Mutating a minibinder against a Jaapia argillacea ricin B lectin domain

The starting design was a 65-residue helical minibinder modelled against the ricin B lectin domain-containing protein of Jaapia argillacea MUCL 33604. Its second and third helices, and the loop between them, lay across several target strands and their neighbouring loops. Nothing here was made or assayed; all structures and binding effects are predictions.

Target sequence: MSNVTGKLQSGTYRIKNVDSGAFATLPDANTGSAVIASKDTDNDDTKWNITLLSSDKYLVANYVFANYAYVGAAPSSGDRVAARSDQYQWVIKETSTKGQYLIYPNNNDSLFWGLVSGTDKTAVKLDSAANDKDKWNFIRAQA

Starting design: QNEEERKKLKEQLRKLLEAVKGGGEAALKRAFFFFIIEHFKGKIEISEKVYEKLNSILQEAIKSQ

Predicted structure:
């Protein structure tokens, strides 16, 4: 399965960290649970339904648990990306390296989904470094 | 894109949600997201207005559980 390139389209994807190769997932159906790292390539809970809106923003919902990835209205460095039943509109933009994307709050273009380590259950947090730990590949998954 | 297509889209969603009625909120949400992806995958964007109308149908179905 190859990494997608270009403007990210609506679809079902796994979201893989460039640095660690770990996938973003949710651990359960609970509101407030952090988006976390998983090395499991076959679990459906590493799949995400991603919807492109005409505003060029994205809704990111877990395939299994049906909660949205969410941060608050005043995002700060170190904030966990968490599960909520309420929508949150993200910006997802390809970097200068094809197939590598930054994911960031709609009101802050200097904080990105980041993963300090690929160890299972490591929380995805907002980070400003914009290095490979903050970059993600999107891999089409069967819906 | 036109009004007839939007009516058909809403009707299709209502039928899908009715078919999973009784499976609870999670089943309705999963069916909703599946519906969105199946109709808007590829290069077609969804307008926020259309998305909100479809989402309101989902919310009505959840309330009637």

On helix 2, binder F33, I36 and I37 supplied hydrophobic contacts. The loop paired its backbone with target L52 and S54, and helix 3 reached toward target Y68, Q87 and Q89. Each design was compared with the reference, the best design up to that point.

Design 1. F33->L replaced a helix 2 ring that rested against target N49, A61, A66 and Y68. Predicted affinity was lower. No reliable binding mode emerged, perhaps because branched leucine covered this patch less well than a flat ring.

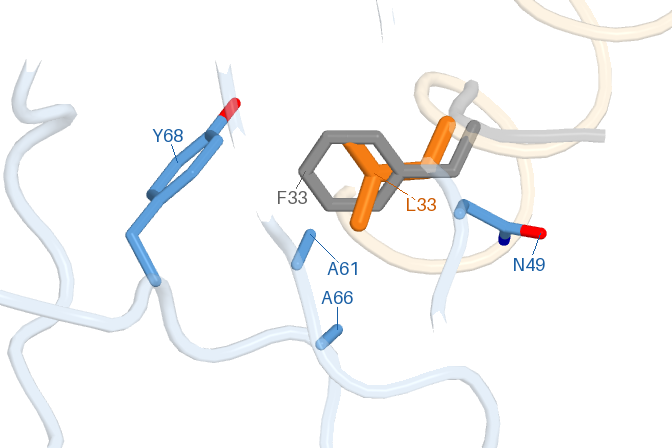
F33->L beside target N49, A61, A66 and Y68, with the old side chain gray, the new one orange and target residues blue. These views use one predicted model apiece and draw its polar contacts as dashes; the description keeps to bonds found in a majority of the models.

Design 2. N55->D altered a helix 3 residue that only grazed target Q87. The result was a large predicted loss, with no dependable placement on the target. Aspartate has nearly the shape of asparagine, so its negative charge, near target D86, was a plausible cause.

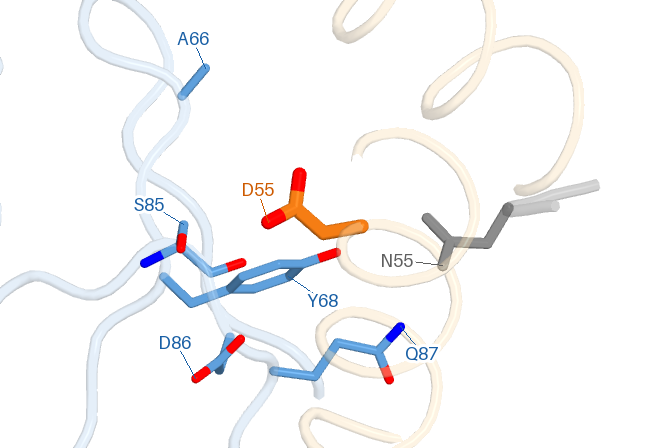
N55->D laid onto the earlier design's pose, near target Y68, D86 and Q87.

Design 3. F33->H put a different ring in place of the phenylalanine against target N49, A61, A66 and Y68. This gave a predicted gain and became the reference. Histidine kept all four contacts, and the backbones of binder F40 and G42 gained hydrogen bonds to target S10, while binder Y51 lost contact with target T51. A smaller, more polar ring may have suited this partly polar patch.

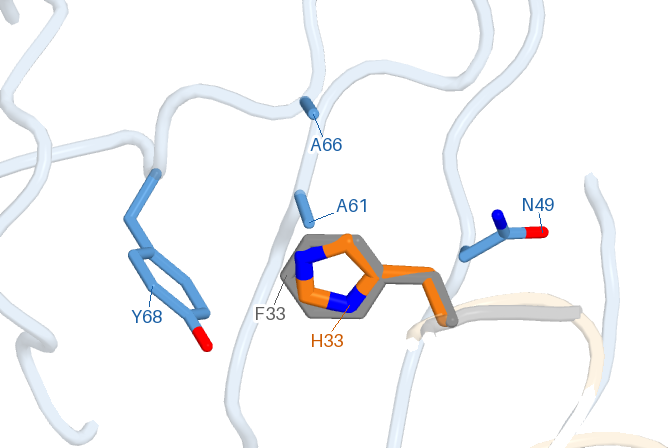
F33->H with target N49, A61, A66 and Y68.

Design 4. I37->V trimmed a methyl group from a helix 2 side chain lying on target G11 and N49. The mutation was predicted to be damaging. Valine kept both contacts and binder Y51 regained target T51, but both hydrogen bonds to target S10 disappeared. The shorter side chain may have shifted how the helix end and loop sat.

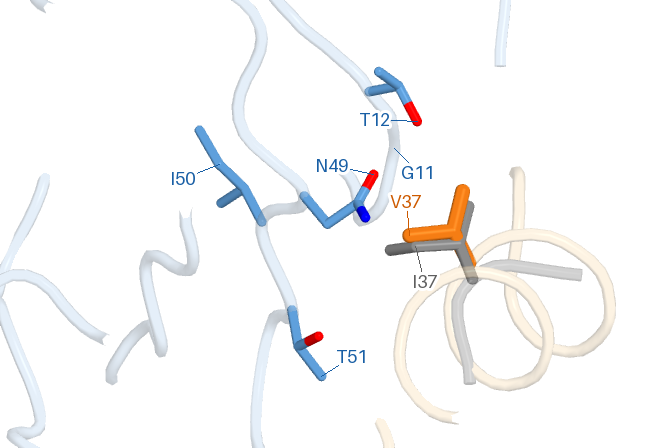
I37->V with target G11, N49 and T51.

Design 5. R30->K exchanged positive side chains on helix 2, where arginine brushed target Y63, V64 and A66. Predicted affinity fell sharply, and the complex could not be modelled with confidence. Such light contacts did not explain the drop, though arginine's hydrogen bond to the target V64 backbone in the starting design suggested a role for its guanidinium group.

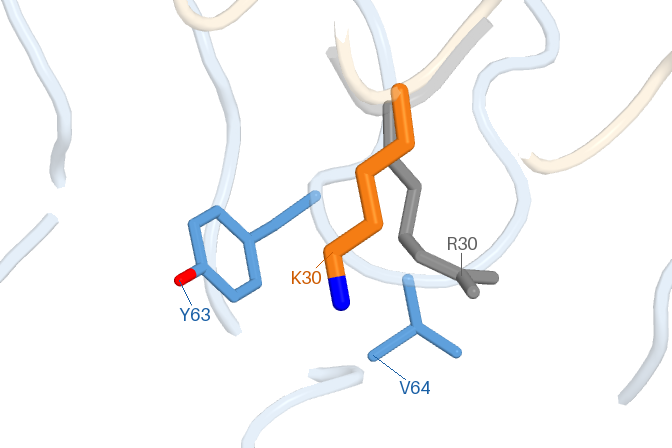
R30->K near target Y63 and V64.

Design 6. E52->T shortened a helix 3 residue that hydrogen-bonded to target Q87. A predicted loss followed. Threonine made no lasting target contact, probably for lack of reach, and binder F40 lost its bond to target S10.

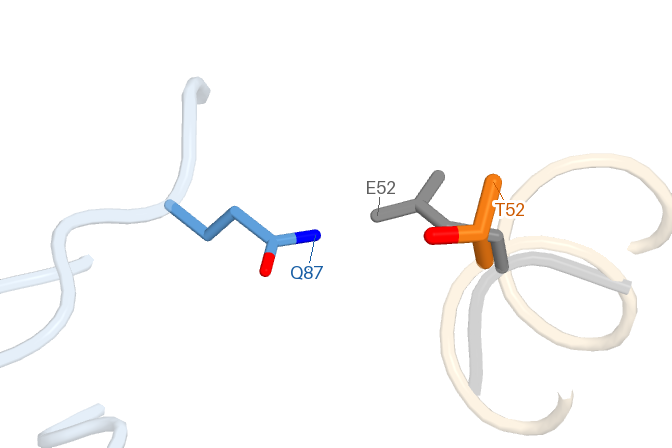
E52->T near target Q87.

Design 7. G42->L and I46->T were made together in the loop. G42 had a backbone hydrogen bond with target S10, while I46 paired with the backbone of target L52 and S54 and leaned on L53. The pair was predicted to be severely damaging and left the docking uncertain. Losing either glycine's flexibility or isoleucine's hydrophobic bulk could have been responsible.

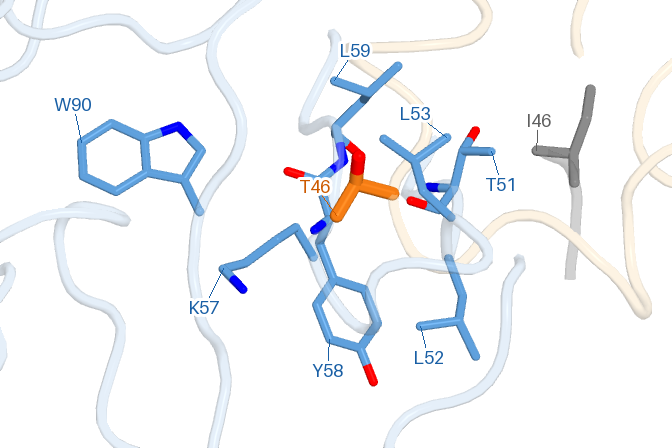
I46->T laid onto the earlier design's pose, near target L52, L53 and L59.

Design 8. R30->I and I44->W changed two lightly engaged residues, the first near target Y63, V64 and A66, the second in the loop beside target S10 and L52. Predicted affinity was much lower, and no convincing complex was found. Arginine may have been missed or tryptophan too bulky; the effects could not be separated.

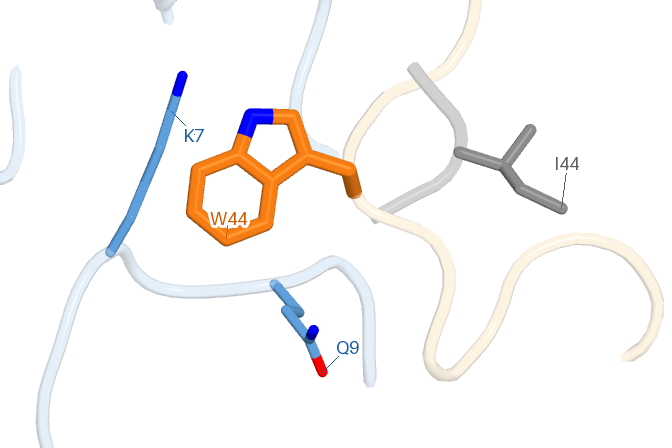
I44->W near target K7 and Q9.

Design 9. I37->V, at the contact with target G11 and N49, was combined with Y51->M on helix 3. The tyrosine had lain against target L59 and Q87 and hydrogen-bonded to Y68. This produced a large predicted loss and no trustworthy binding mode. Valine alone had cost less, suggesting that removing tyrosine's ring and hydroxyl added to the damage.

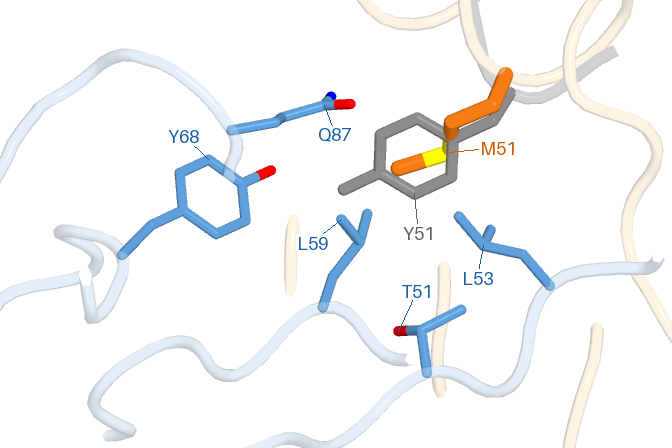
Y51->M among target T51, L53, L59, Y68 and Q87.

Design 10. I37->K and E48->P replaced the isoleucine on target G11 and N49 and a helix 3 glutamate that hydrogen-bonded to target S55 and Q89. Together they were predicted to be very damaging, and the binder's position became uncertain. Lysine brought charge into a packed site and proline could not make glutamate's bonds, so either might have contributed.

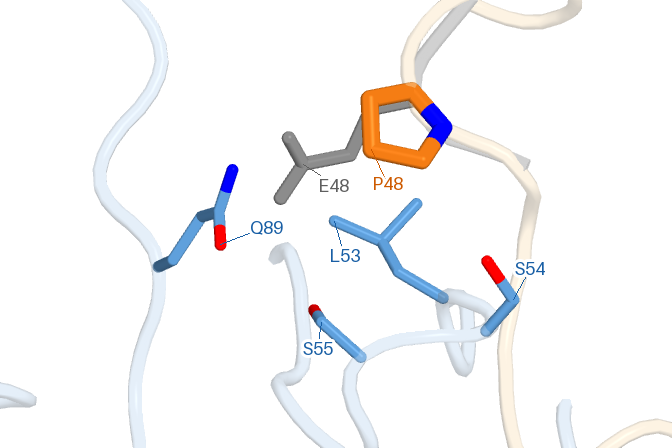
E48->P laid onto the earlier design's pose, near target L53, S55 and Q89.

Design 11. N55->H placed a ring where asparagine skimmed target Q87. It was predicted to be tolerated, with essentially no change, and was not carried forward. Histidine lightly touched target Y68 and Q87, and binder Y51 regained target T51. This position apparently had room for a larger, mostly neutral side chain.

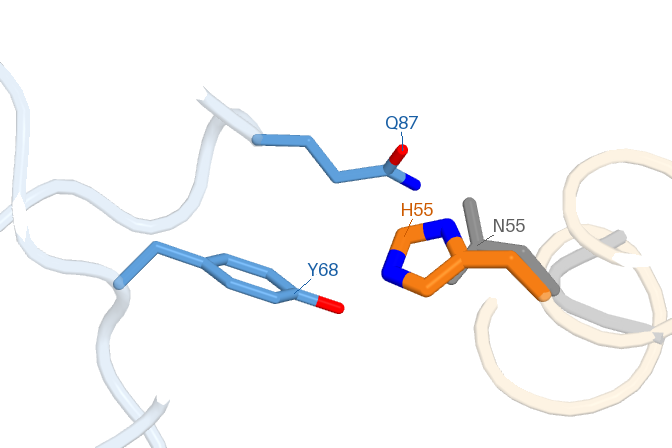
N55->H with target Y68 and Q87.

Design 12. S47->T added a methyl group to a loop residue in faint contact with target S54. Predicted affinity dropped steeply, with no reliable complex. The contacts offered no explanation, although a branched side chain might have disturbed the turn into helix 3.

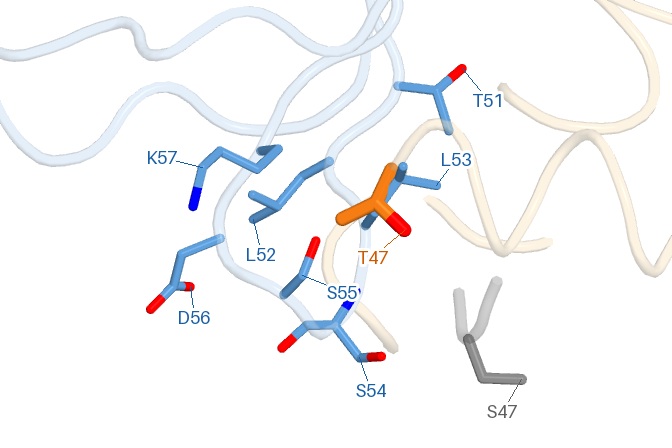
S47->T laid onto the earlier design's pose, near target L53, S54 and S55.

Design 13. H33->W enlarged the ring that sat on target N49, A61, A66 and Y68. The predicted loss was large, and the binder had no well-defined placement. Tryptophan was probably too big for a site that accommodated single rings.

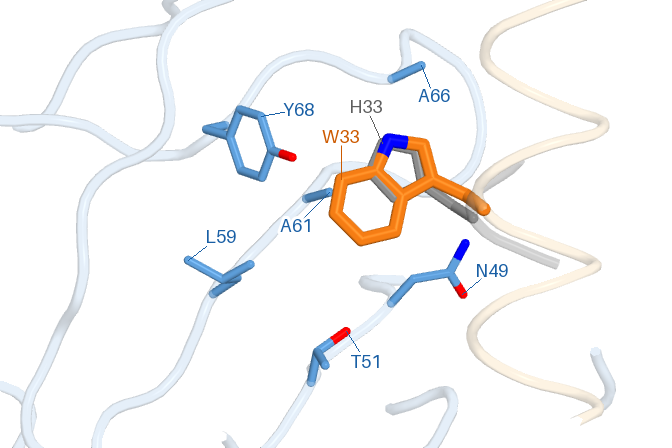
H33->W with target N49, A61, A66 and Y68.

Design 14. E45->A removed a loop glutamate that formed a salt bridge with target K7 and touched L52 and S54, but also lay close to negatively charged target D56. Predicted affinity was much higher, making this the reference. Alanine nestled against target L52, L53 and S54; binder Y51 regained target T51, while binder F40 lost its bond to target S10. Relieving the repulsion probably outweighed giving up the salt bridge.

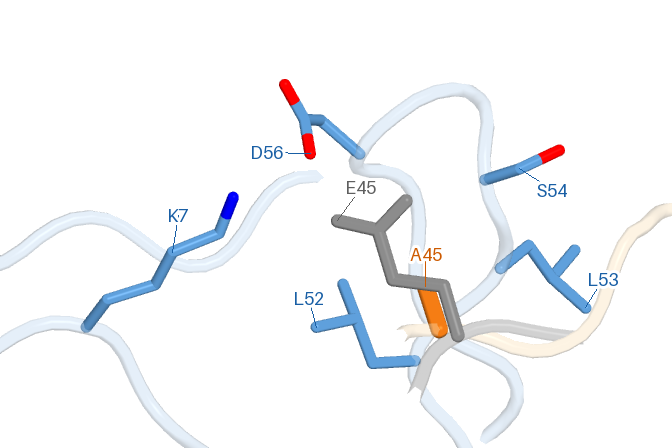
E45->A with target K7, L52, L53, S54 and D56.

Design 15. I36->E introduced a charge where helix 2 pressed on target T51. The mutation was predicted to be strongly damaging and gave no credible docking. Burying a carboxylate in place of a hydrophobic contact was the likely cost.

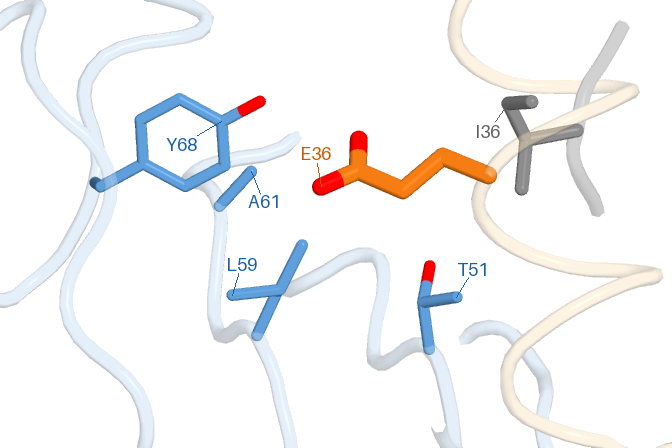
I36->E laid onto the earlier design's pose, near target T51, L59, A61 and Y68.

Design 16. A26->L and E52->Q changed a helix 2 alanine with no consistent target contact and the glutamate bonded to target Q87. The pair brought a predicted gain and became the reference. Leucine reached target F65 and glutamine kept the Q87 bond, while binder R30 lost a hydrogen bond to the target V64 backbone that it had made in design 14. Added hydrophobic contact, reduced negative charge or both may have helped.

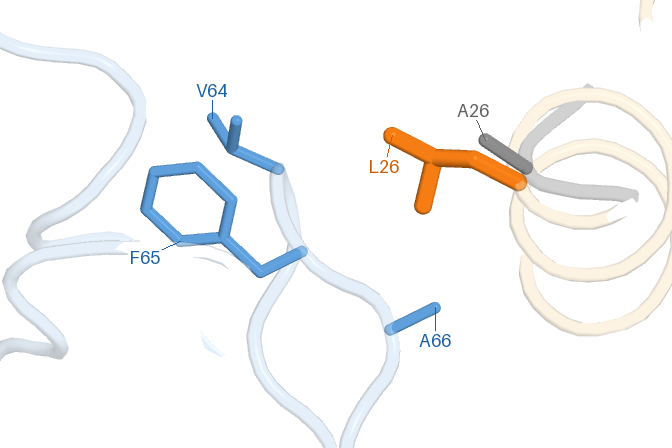
A26->L with target V64, F65 and A66.

Design 16 was the best overall, carrying A26->L, F33->H, E45->A and E52->Q. Its interface was modelled with confidence, and its predicted affinity was far higher than that of the starting design.

Final design: QNEEERKKLKEQLRKLLEAVKGGGELALKRAFHFFIIEHFKGKIAISEKVYQKLNSILQEAIKSQ

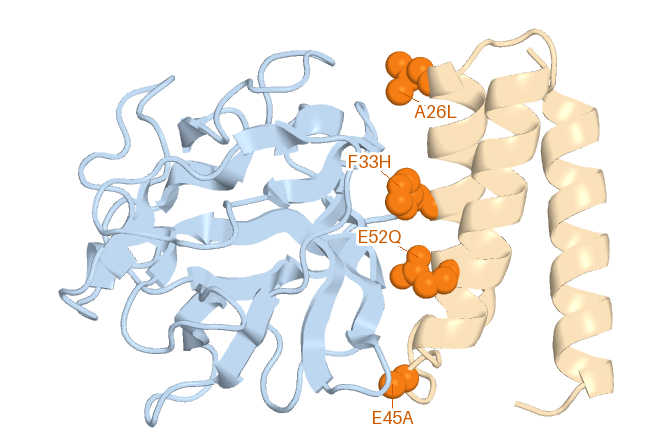
The final complex, with the target pale blue, the binder pale orange and side chains that differ from the start as orange spheres.

On binder helix 2, the predictions favored a single flat ring at 33, preferably histidine, against target N49, A61, A66 and Y68. They also favored isoleucine at 36 and 37, over target T51 and G11/N49, and arginine at 30 beside target V64. In the loop, they favored a small, uncharged residue at 45 and serine at 47, with backbone bonds from binder G42 to target S10 and from binder I46 to target L52 and S54. On helix 3, the best models kept Y51 bonded to target Y68, E48 bonded to target Q89, and a long polar side chain at 52 that reached target Q87. Support for binder L26, G42, I46, E48, Y51 and Q52 came only from paired mutations. The predictions disfavored acidic residues at binder 36, 45 and 55, leucine or tryptophan at 33, shorter side chains at 37 and 52, and even the conservative mutations R30->K and S47->T.